Design review: a nanobody against an ArsR family regulator

The site on this ArsR family transcriptional regulator from Candidatus Lokiarchaeota posed a mixed chemical problem. Its helices presented nonpolar side chains among acidic and basic ones, so a binder had to cover greasy surface without stranding nearby charges. All structures and binding effects described here were predicted by computation, not measured in a laboratory.

Target sequence: MVDHAFYLKAVNNPIRREMLRFLNEVEKTSQEDLFEKLKANNILDKEDVFKYNIDYLIQADCVKKIEEDGNKINFKILQAGKVIEKY

Starting nanobody: QVQLQESGGGLVQPGGSLRLSCAASGTIANIKELGWYRQAPGKERELVASIYKSGRTFYAESVEGRFTISRDNVKNTLYLQMNSLKPEDTAMYYCRDPDRNSWGQGTQVTVSS

Modelled complex:
Amino acid sequence: MVDHAFYLKAVNNPIRREMLRFLNEVEKTSQEDLFEKLKANNILDKEDVFKYNIDYLIQADCVKKIEEDGNKINFKILQAGKVIEKY
Amino acid sequence: QVQLQESGGGLVQPGGSLRLSCAASGTIANIKELGWYRQAPGKERELVASIYKSGRTFYAESVEGRFTISRDNVKNTLYLQMNSLKPEDTAMYYCRDPDRNSWGQGTQVTVSS
């Protein structure tokens, strides 16, 4: 069970809100495509900042990481991540 | 599998306009995201604009306010209207469905005095 205070902190951050916004449009996207959108909008430009923030959303049960053959990583929006989009 | 073919590129002066087209071989109405990408010589491909099935759009900061992405689900065509073109917009432009990992030949846009 994700702690409520941890969840609220996770979703009330500008970078993580943008990640959730993009994921809610497509429900599932590659790591590469998501990172590209954040870079194109000057939200972030470093891979370690990206990894920290997406891992935060995974810990908060907003996003699921899907690993496929060839080290291809995808992210899928979960119900908790969709709830914030209603706002 | 829908095939995408770019057209409409050319040589234009700074401040000019071009409209790119991306003709699809089949229906695009249910494609969840379509996008325009570009690659300048010696640089990596970069996202320019996306349009979602919802109708919402995304623009790279470098083109926002100057470029407009749209799609026509009846004609199965994606468009990029490029206004106020700058030399740094010079690149090969590609349309893409991100759920497919294939690229067309692209269409060249050259912005030069």
């Amino acid at each position: 069970m994700v702690d409520h205070a941890f969840y609220l902190k996770a979703v009330n951050n500008p970078i993580r809100r943008e990640m959730l916004r993009f994921l809610n449009e497509v429900e599932k996207t590659s790591q590469e495509d998501l990172f590209e959108k954040l870079k194109a909008n000057n939200i972030l430009d470093k891979e370690d900042v990206f990894k920290y923030n997406i891992d935060y959303l995974i810990q908060a049960d907003c996003v699921k990481k899907i690993e496929e053959d060839g080290n291809k990583i995808n992210f899928k929006i979960l119900q908790a991540g969709k709830v914030i989009e209603k706002y | 599998q829908v095939q995408l073919q770019e057209s409409g590129g050319g040589l234009v002066q700074p401040g000019g306009s071009l409209r790119l087209s991306c003709a699809a071989s089949g229906t695009i109405a249910n494609i969840k995201e379509l996008g325009w990408y570009r690659q300048a010589p010696g640089k990596e491909r970069e996202l320019v604009a996306s349009i979602y099935k919802s109708g919402r759009t995304f623009y790279a900061e470098s083109v926002e306010g100057r470029f407009t992405i749209s799609r026509d689900n009846v004609k199965n065509t994606l468009y990029l209207q490029m206004n106020s073109l700058k030399p740094e917009d010079t690149a090969m432009y590609y349309c893409r469905d991100p759920d497919r990992n294939s690229w067309g030949q692209g269409t060249q846009v050259t912005v030069s005095s």

Numbering ran sequentially along each chain, without an antibody scheme. Initially, the binder's CDR2 laid Y52 against target E25, V26 and K37, and F58 against F22, K37, A40 and N41. Binder E33, R56 and R96 formed salt bridges with target K37, E25 and D33, respectively.

1. The CDR3 mutations P98F and R100S improved predicted binding over the starting design, and this candidate became the current lead. Where proline had grazed target D33, phenylalanine packed against it, plausibly burying more surface. Position 100 made no steady contact before or after, and binder Y52 lost its packing on target K37. Neither mutation was tested alone.

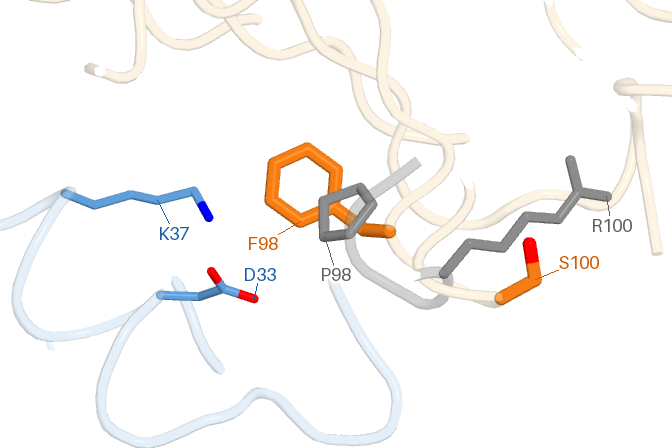
P98F and R100S with target D33 and K37, showing old side chains in gray, new ones in orange and target residues in blue. Only one of the repeated predictions is pictured each time, with dashes for its possible hydrogen bonds; the discussion ignores those that don't recur across predictions.

2. With Y52H and F58S, the modelled complex seemed far more loosely bound than the current lead, and no reliable pose emerged. Y52 had covered target E25 and V26, while F58 had spanned F22, K37, A40 and N41. Smaller, more polar replacements probably gave up much of that CDR2 packing.

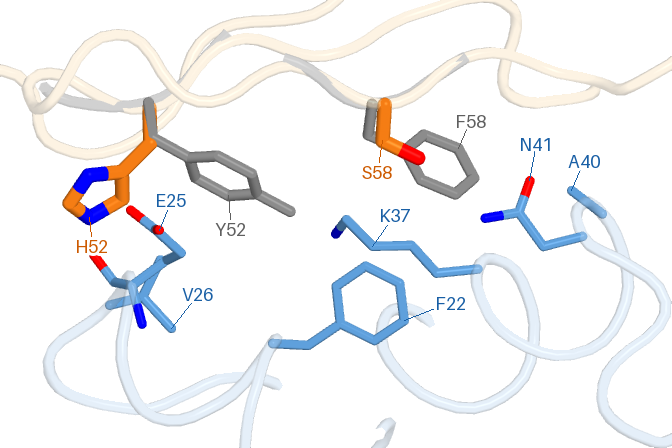
F58S and Y52H laid onto the earlier pose, with target F22, E25, V26 and K37.

3. Bearing Y52W and F98M, the binder was predicted to bind much less strongly, with no settled placement. Tryptophan may have been too bulky beside target E25 and V26, or flexible methionine a poor substitute for the ring against D33.

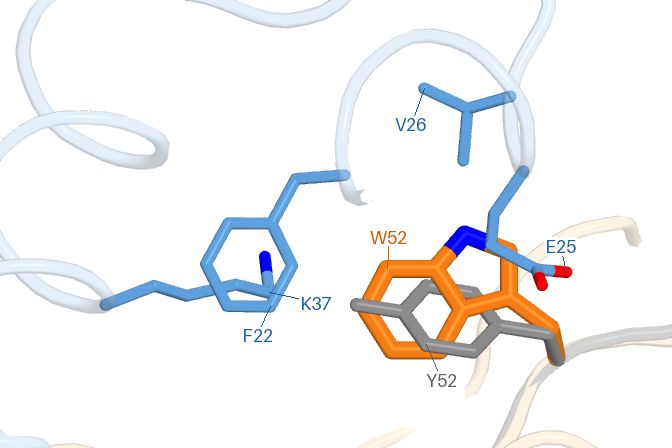
Y52W laid onto the earlier pose, with target F22, E25, V26 and K37.

4. Calculations indicated that Y52E and R96Y strongly disfavored complex formation. The new contacts were unresolved, but both mutations made the binder more negative opposite acidic residues. Glutamate would have faced target E25, and tyrosine in CDR3 could not replace the salt bridge to D33.

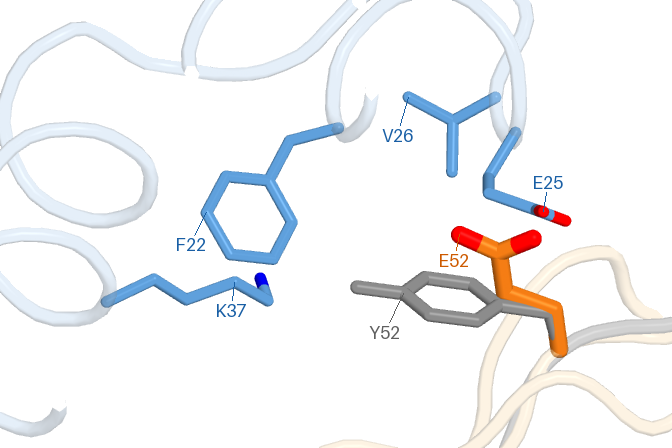
Y52E overlaid on the earlier pose beside target F22, E25, V26 and K37.

5. For Y52I and Y59H, predicted binding weakened sharply relative to the current lead, leaving no dependable pose. Binder Y59 had only brushed target N41, so the likelier cause was trading the flat ring against E25 and V26 for a branched chain, although histidine may have contributed.

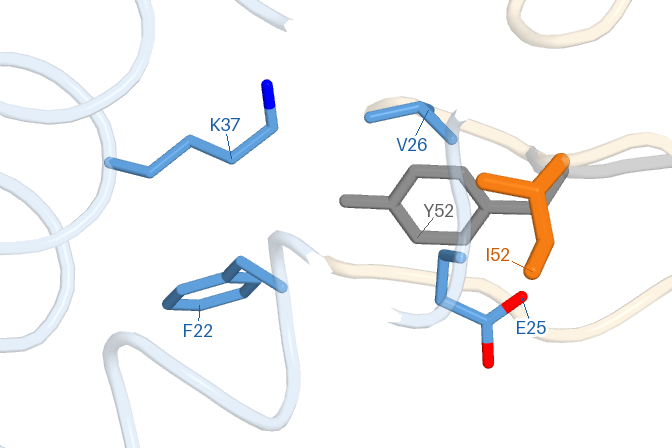
Y52I laid onto the earlier pose, with target F22, E25, V26 and K37.

6. With Y52F, R56V and Y59F, the modelled complex seemed more tightly bound, and all three CDR2 mutations entered the current lead. F52 retained target E25 and V26 and added F22, suggesting that a ring without the hydroxyl suited this nonpolar patch. V56 still packed against E25 but lost the salt bridge, while position 59 still only brushed N41. In the framework, binder Y37 gained packing and a hydrogen bond with target E36, as L47 lost its backbone hydrogen bond to that residue. The gain could not be assigned to one mutation.

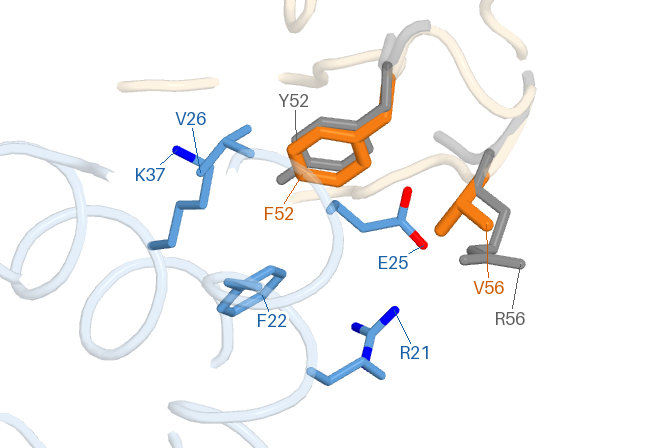
Y52F and R56V with target R21, F22, E25, V26 and K37.

7. Carrying F58Y, F59M and F98Y, the binder was expected to hold the target far less strongly and could not be placed reliably. The rings at 58 and 98 each acquired a hydroxyl, possibly costly to bury against target F22 and A40 or awkward beside D33. F59 had made only marginal contact with N41.

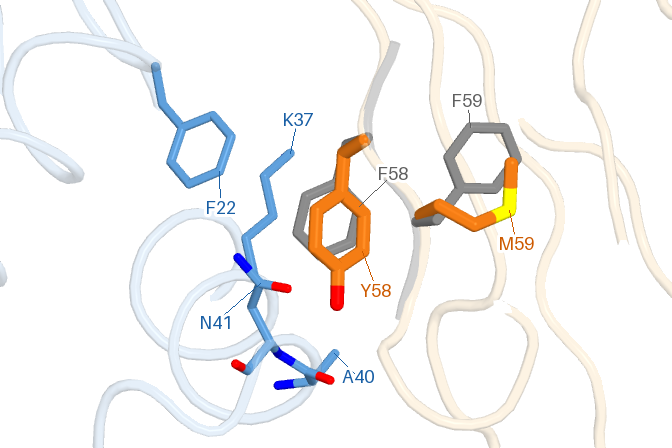
F58Y and F59M overlaid on the earlier pose beside target F22, K37, A40 and N41.

8. E33T, S54R and T57Q were computed to disfavor binding heavily, with no clear pose. Threonine in CDR1 could not keep the salt bridge to target K37, and arginine may have crowded the spot where the small S54 had hydrogen-bonded to E25. Binder T57 had scarcely reached target R21.

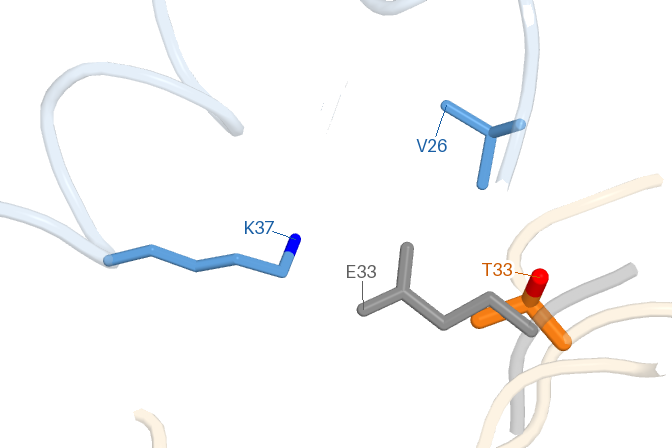
E33T laid onto the earlier pose, with target V26 and K37.

9. V56R and F59V improved predicted binding, and both were carried into the current lead. The restored arginine kept its packing on target E25 and recovered the salt bridge, while valine at 59, like phenylalanine, only grazed N41. Charge pairing was the most plausible explanation, suggesting that candidate 6 had improved despite R56V, though F59V may also have helped here.

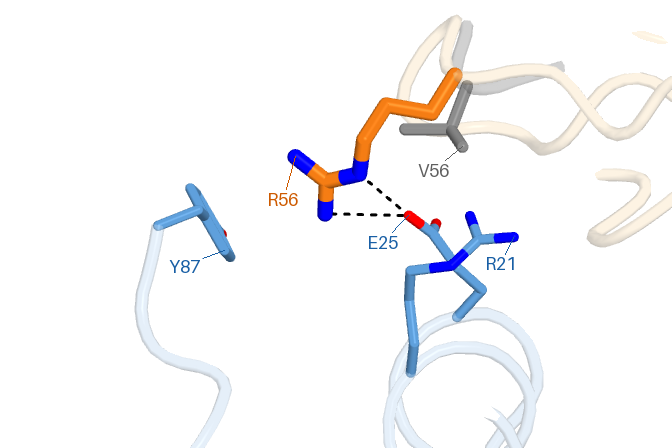
V56R with target R21, E25 and Y87.

10. With S54D and F98V, the modelled complex seemed much looser and adopted a different pose. Position 54 lost its hydrogen bond to target E25 and found no steady partner, consistent with repulsion between carboxylates. Position 98 left target D33 and only skimmed R21 and E25.

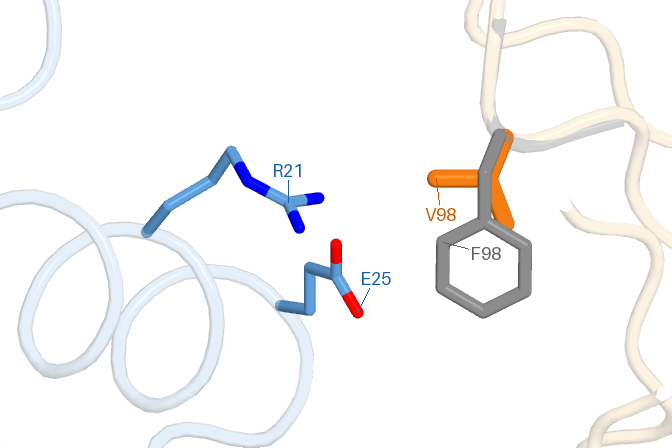
F98V with target R21 and E25, the old binder laid onto the new pose.

11. Bearing E33Y, F52T and F58Y, the binder was predicted to bind far more weakly, without a trustworthy pose. In the current lead, all three positions met target K37, E33 through charge and the rings through packing. Disturbing them together probably dismantled the setting around that lysine.

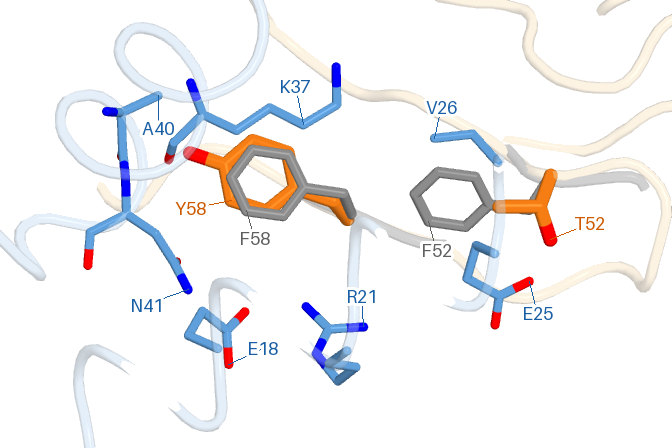
F58Y and F52T laid onto the earlier pose, with target E25, V26, K37 and N41.

12. Calculations indicated that E33D, F52I and F58L greatly disfavored association, and the geometry remained uncertain. Preserving charge and nonpolar character was not enough. Aspartate may have fallen short of target K37, and aliphatic chains may have fitted the surface from F22 to N41 less well than flat rings.

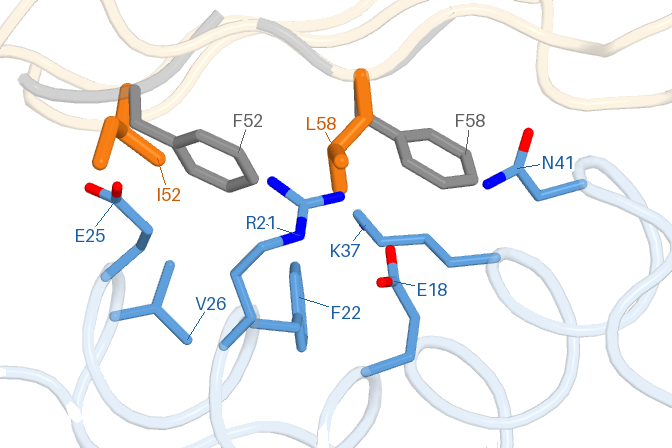
F58L and F52I overlaid on the earlier pose beside target F22, V26, K37 and N41.

13. For F58Y and R96S, predicted binding fell far below the current lead, with no convincing placement. Serine removed the charge that had paired with target D33, while tyrosine added a hydroxyl to the ring against K37, A40 and N41. Either could have been responsible.

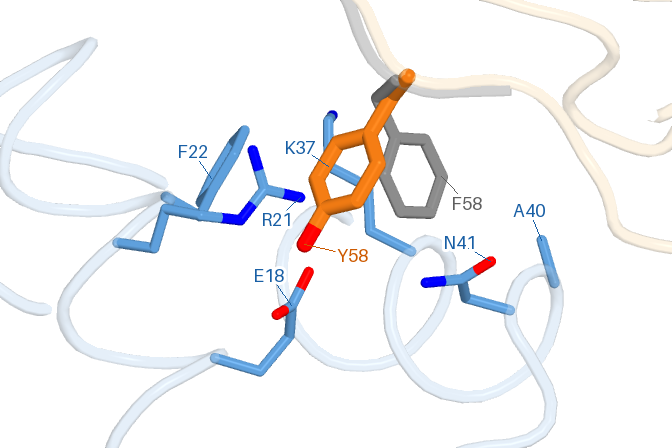
F58Y laid onto the earlier pose, with target F22, K37, A40 and N41.

14. With F52S and F58W, the computed complex seemed far less tightly bound and lacked a defined pose. Serine was presumably too small to cover target F22, E25, V26 and K37. The larger ring at 58 did not compensate and may itself have crowded A40 and N41.

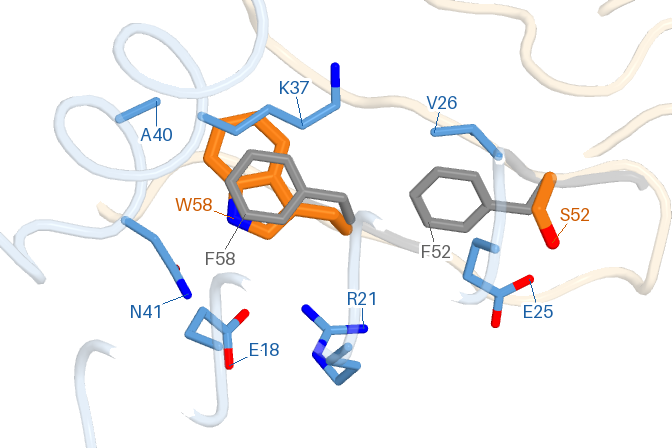
F58W and F52S overlaid on the earlier pose beside target E25, V26, K37 and A40.

15. Carrying F52L and F58H, the binder was expected to bind much less strongly, and its contacts could not be resolved. Leucine offered target F22 no aromatic partner, and histidine offered K37 and A40 a smaller, more polar ring, so both probably packed less well.

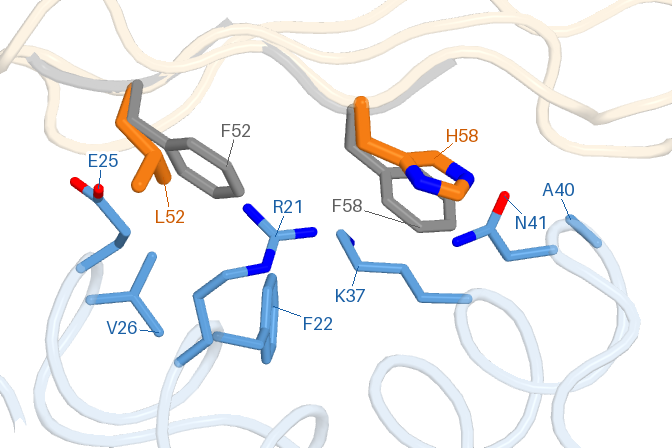
F58H and F52L laid onto the earlier pose, with target F22, V26, K37 and A40.

16. S54Y, R56Y and F58Q were calculated to disfavor the complex severely, yielding no reliable pose. Bulky tyrosines replaced both the hydrogen-bond partner and the salt-bridge partner of target E25. Flexible, polar glutamine likely also surrendered the ring's packing against K37, A40 and N41.

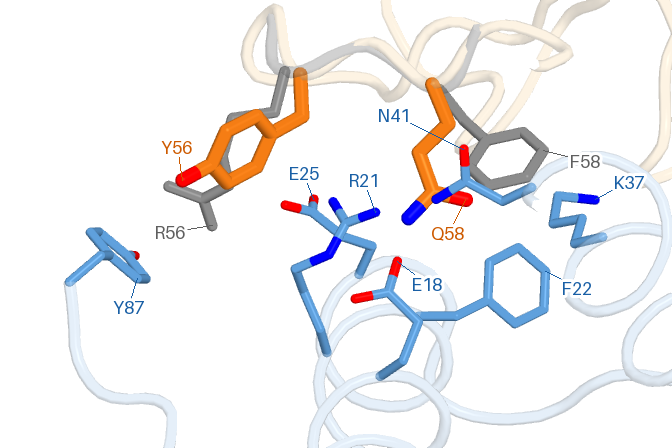
F58Q and R56Y overlaid on the earlier pose beside target F22, E25, K37 and N41.

17. For E33I and V59N, predicted binding weakened greatly and the pose changed. Position 33 exchanged its salt bridge with target K37 for packing against P14 and I43, while position 59 lost its slight touch on N41. The charge pair may therefore have helped to orient the binder.

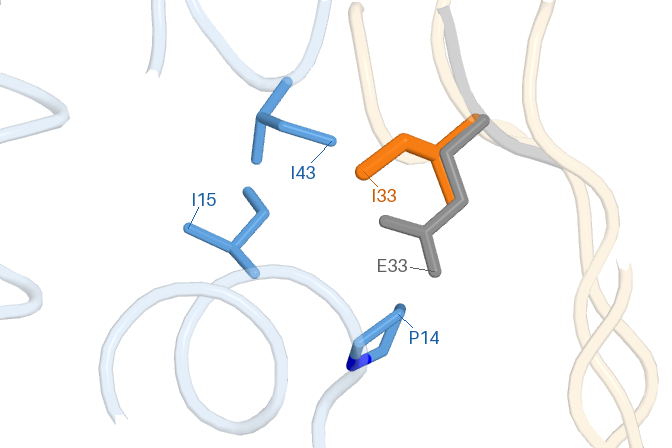
E33I with target P14, I15 and I43, the old binder laid onto the new pose.

Candidate 9 was the best design overall, with a confidently modelled interface and far better predicted binding than the start. It carried Y52F, Y59V, P98F and R100S, with position 56 returned to arginine.

Final sequence: QVQLQESGGGLVQPGGSLRLSCAASGTIANIKELGWYRQAPGKERELVASIFKSGRTFVAESVEGRFTISRDNVKNTLYLQMNSLKPEDTAMYYCRDFDSNSWGQGTQVTVSS

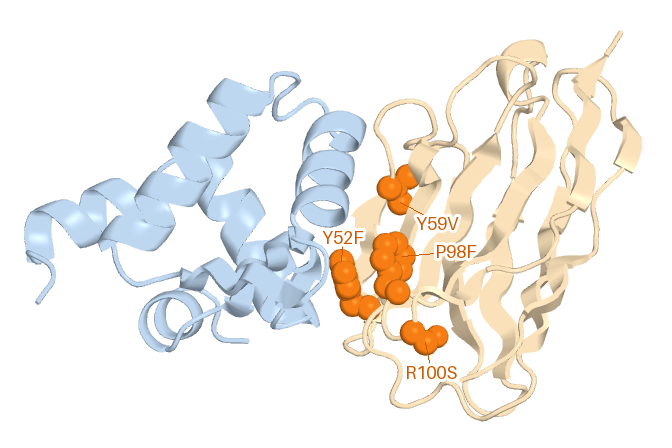
The final complex, with the target pale blue, the binder pale orange and side chains that differ from the start as orange spheres.

The predictions favored phenylalanines at binder positions 52 and 58, together covering target F22, E25, V26, K37, A40 and N41, and another at 98 against D33. Around these rings they favored complementary polar partners: binder E33 for target K37, S54 and R56 for E25, and R96 for D33. The bridge from R56 appeared helpful but dispensable. Binder K32, Y37, L47 and E61 added contacts with target V26, E36, K37, A40 and N42, but were never varied.

The predictions disfavored candidates with anything but phenylalanine or tyrosine at 52, any tested replacement of F58, acidic side chains facing target E25, or changes to binder E33 or R96. Because every candidate combined mutations, these preferences were inferences. Taken together, they pointed to plain aromatic rings on the nonpolar patch, bordered by charges opposite to the target's.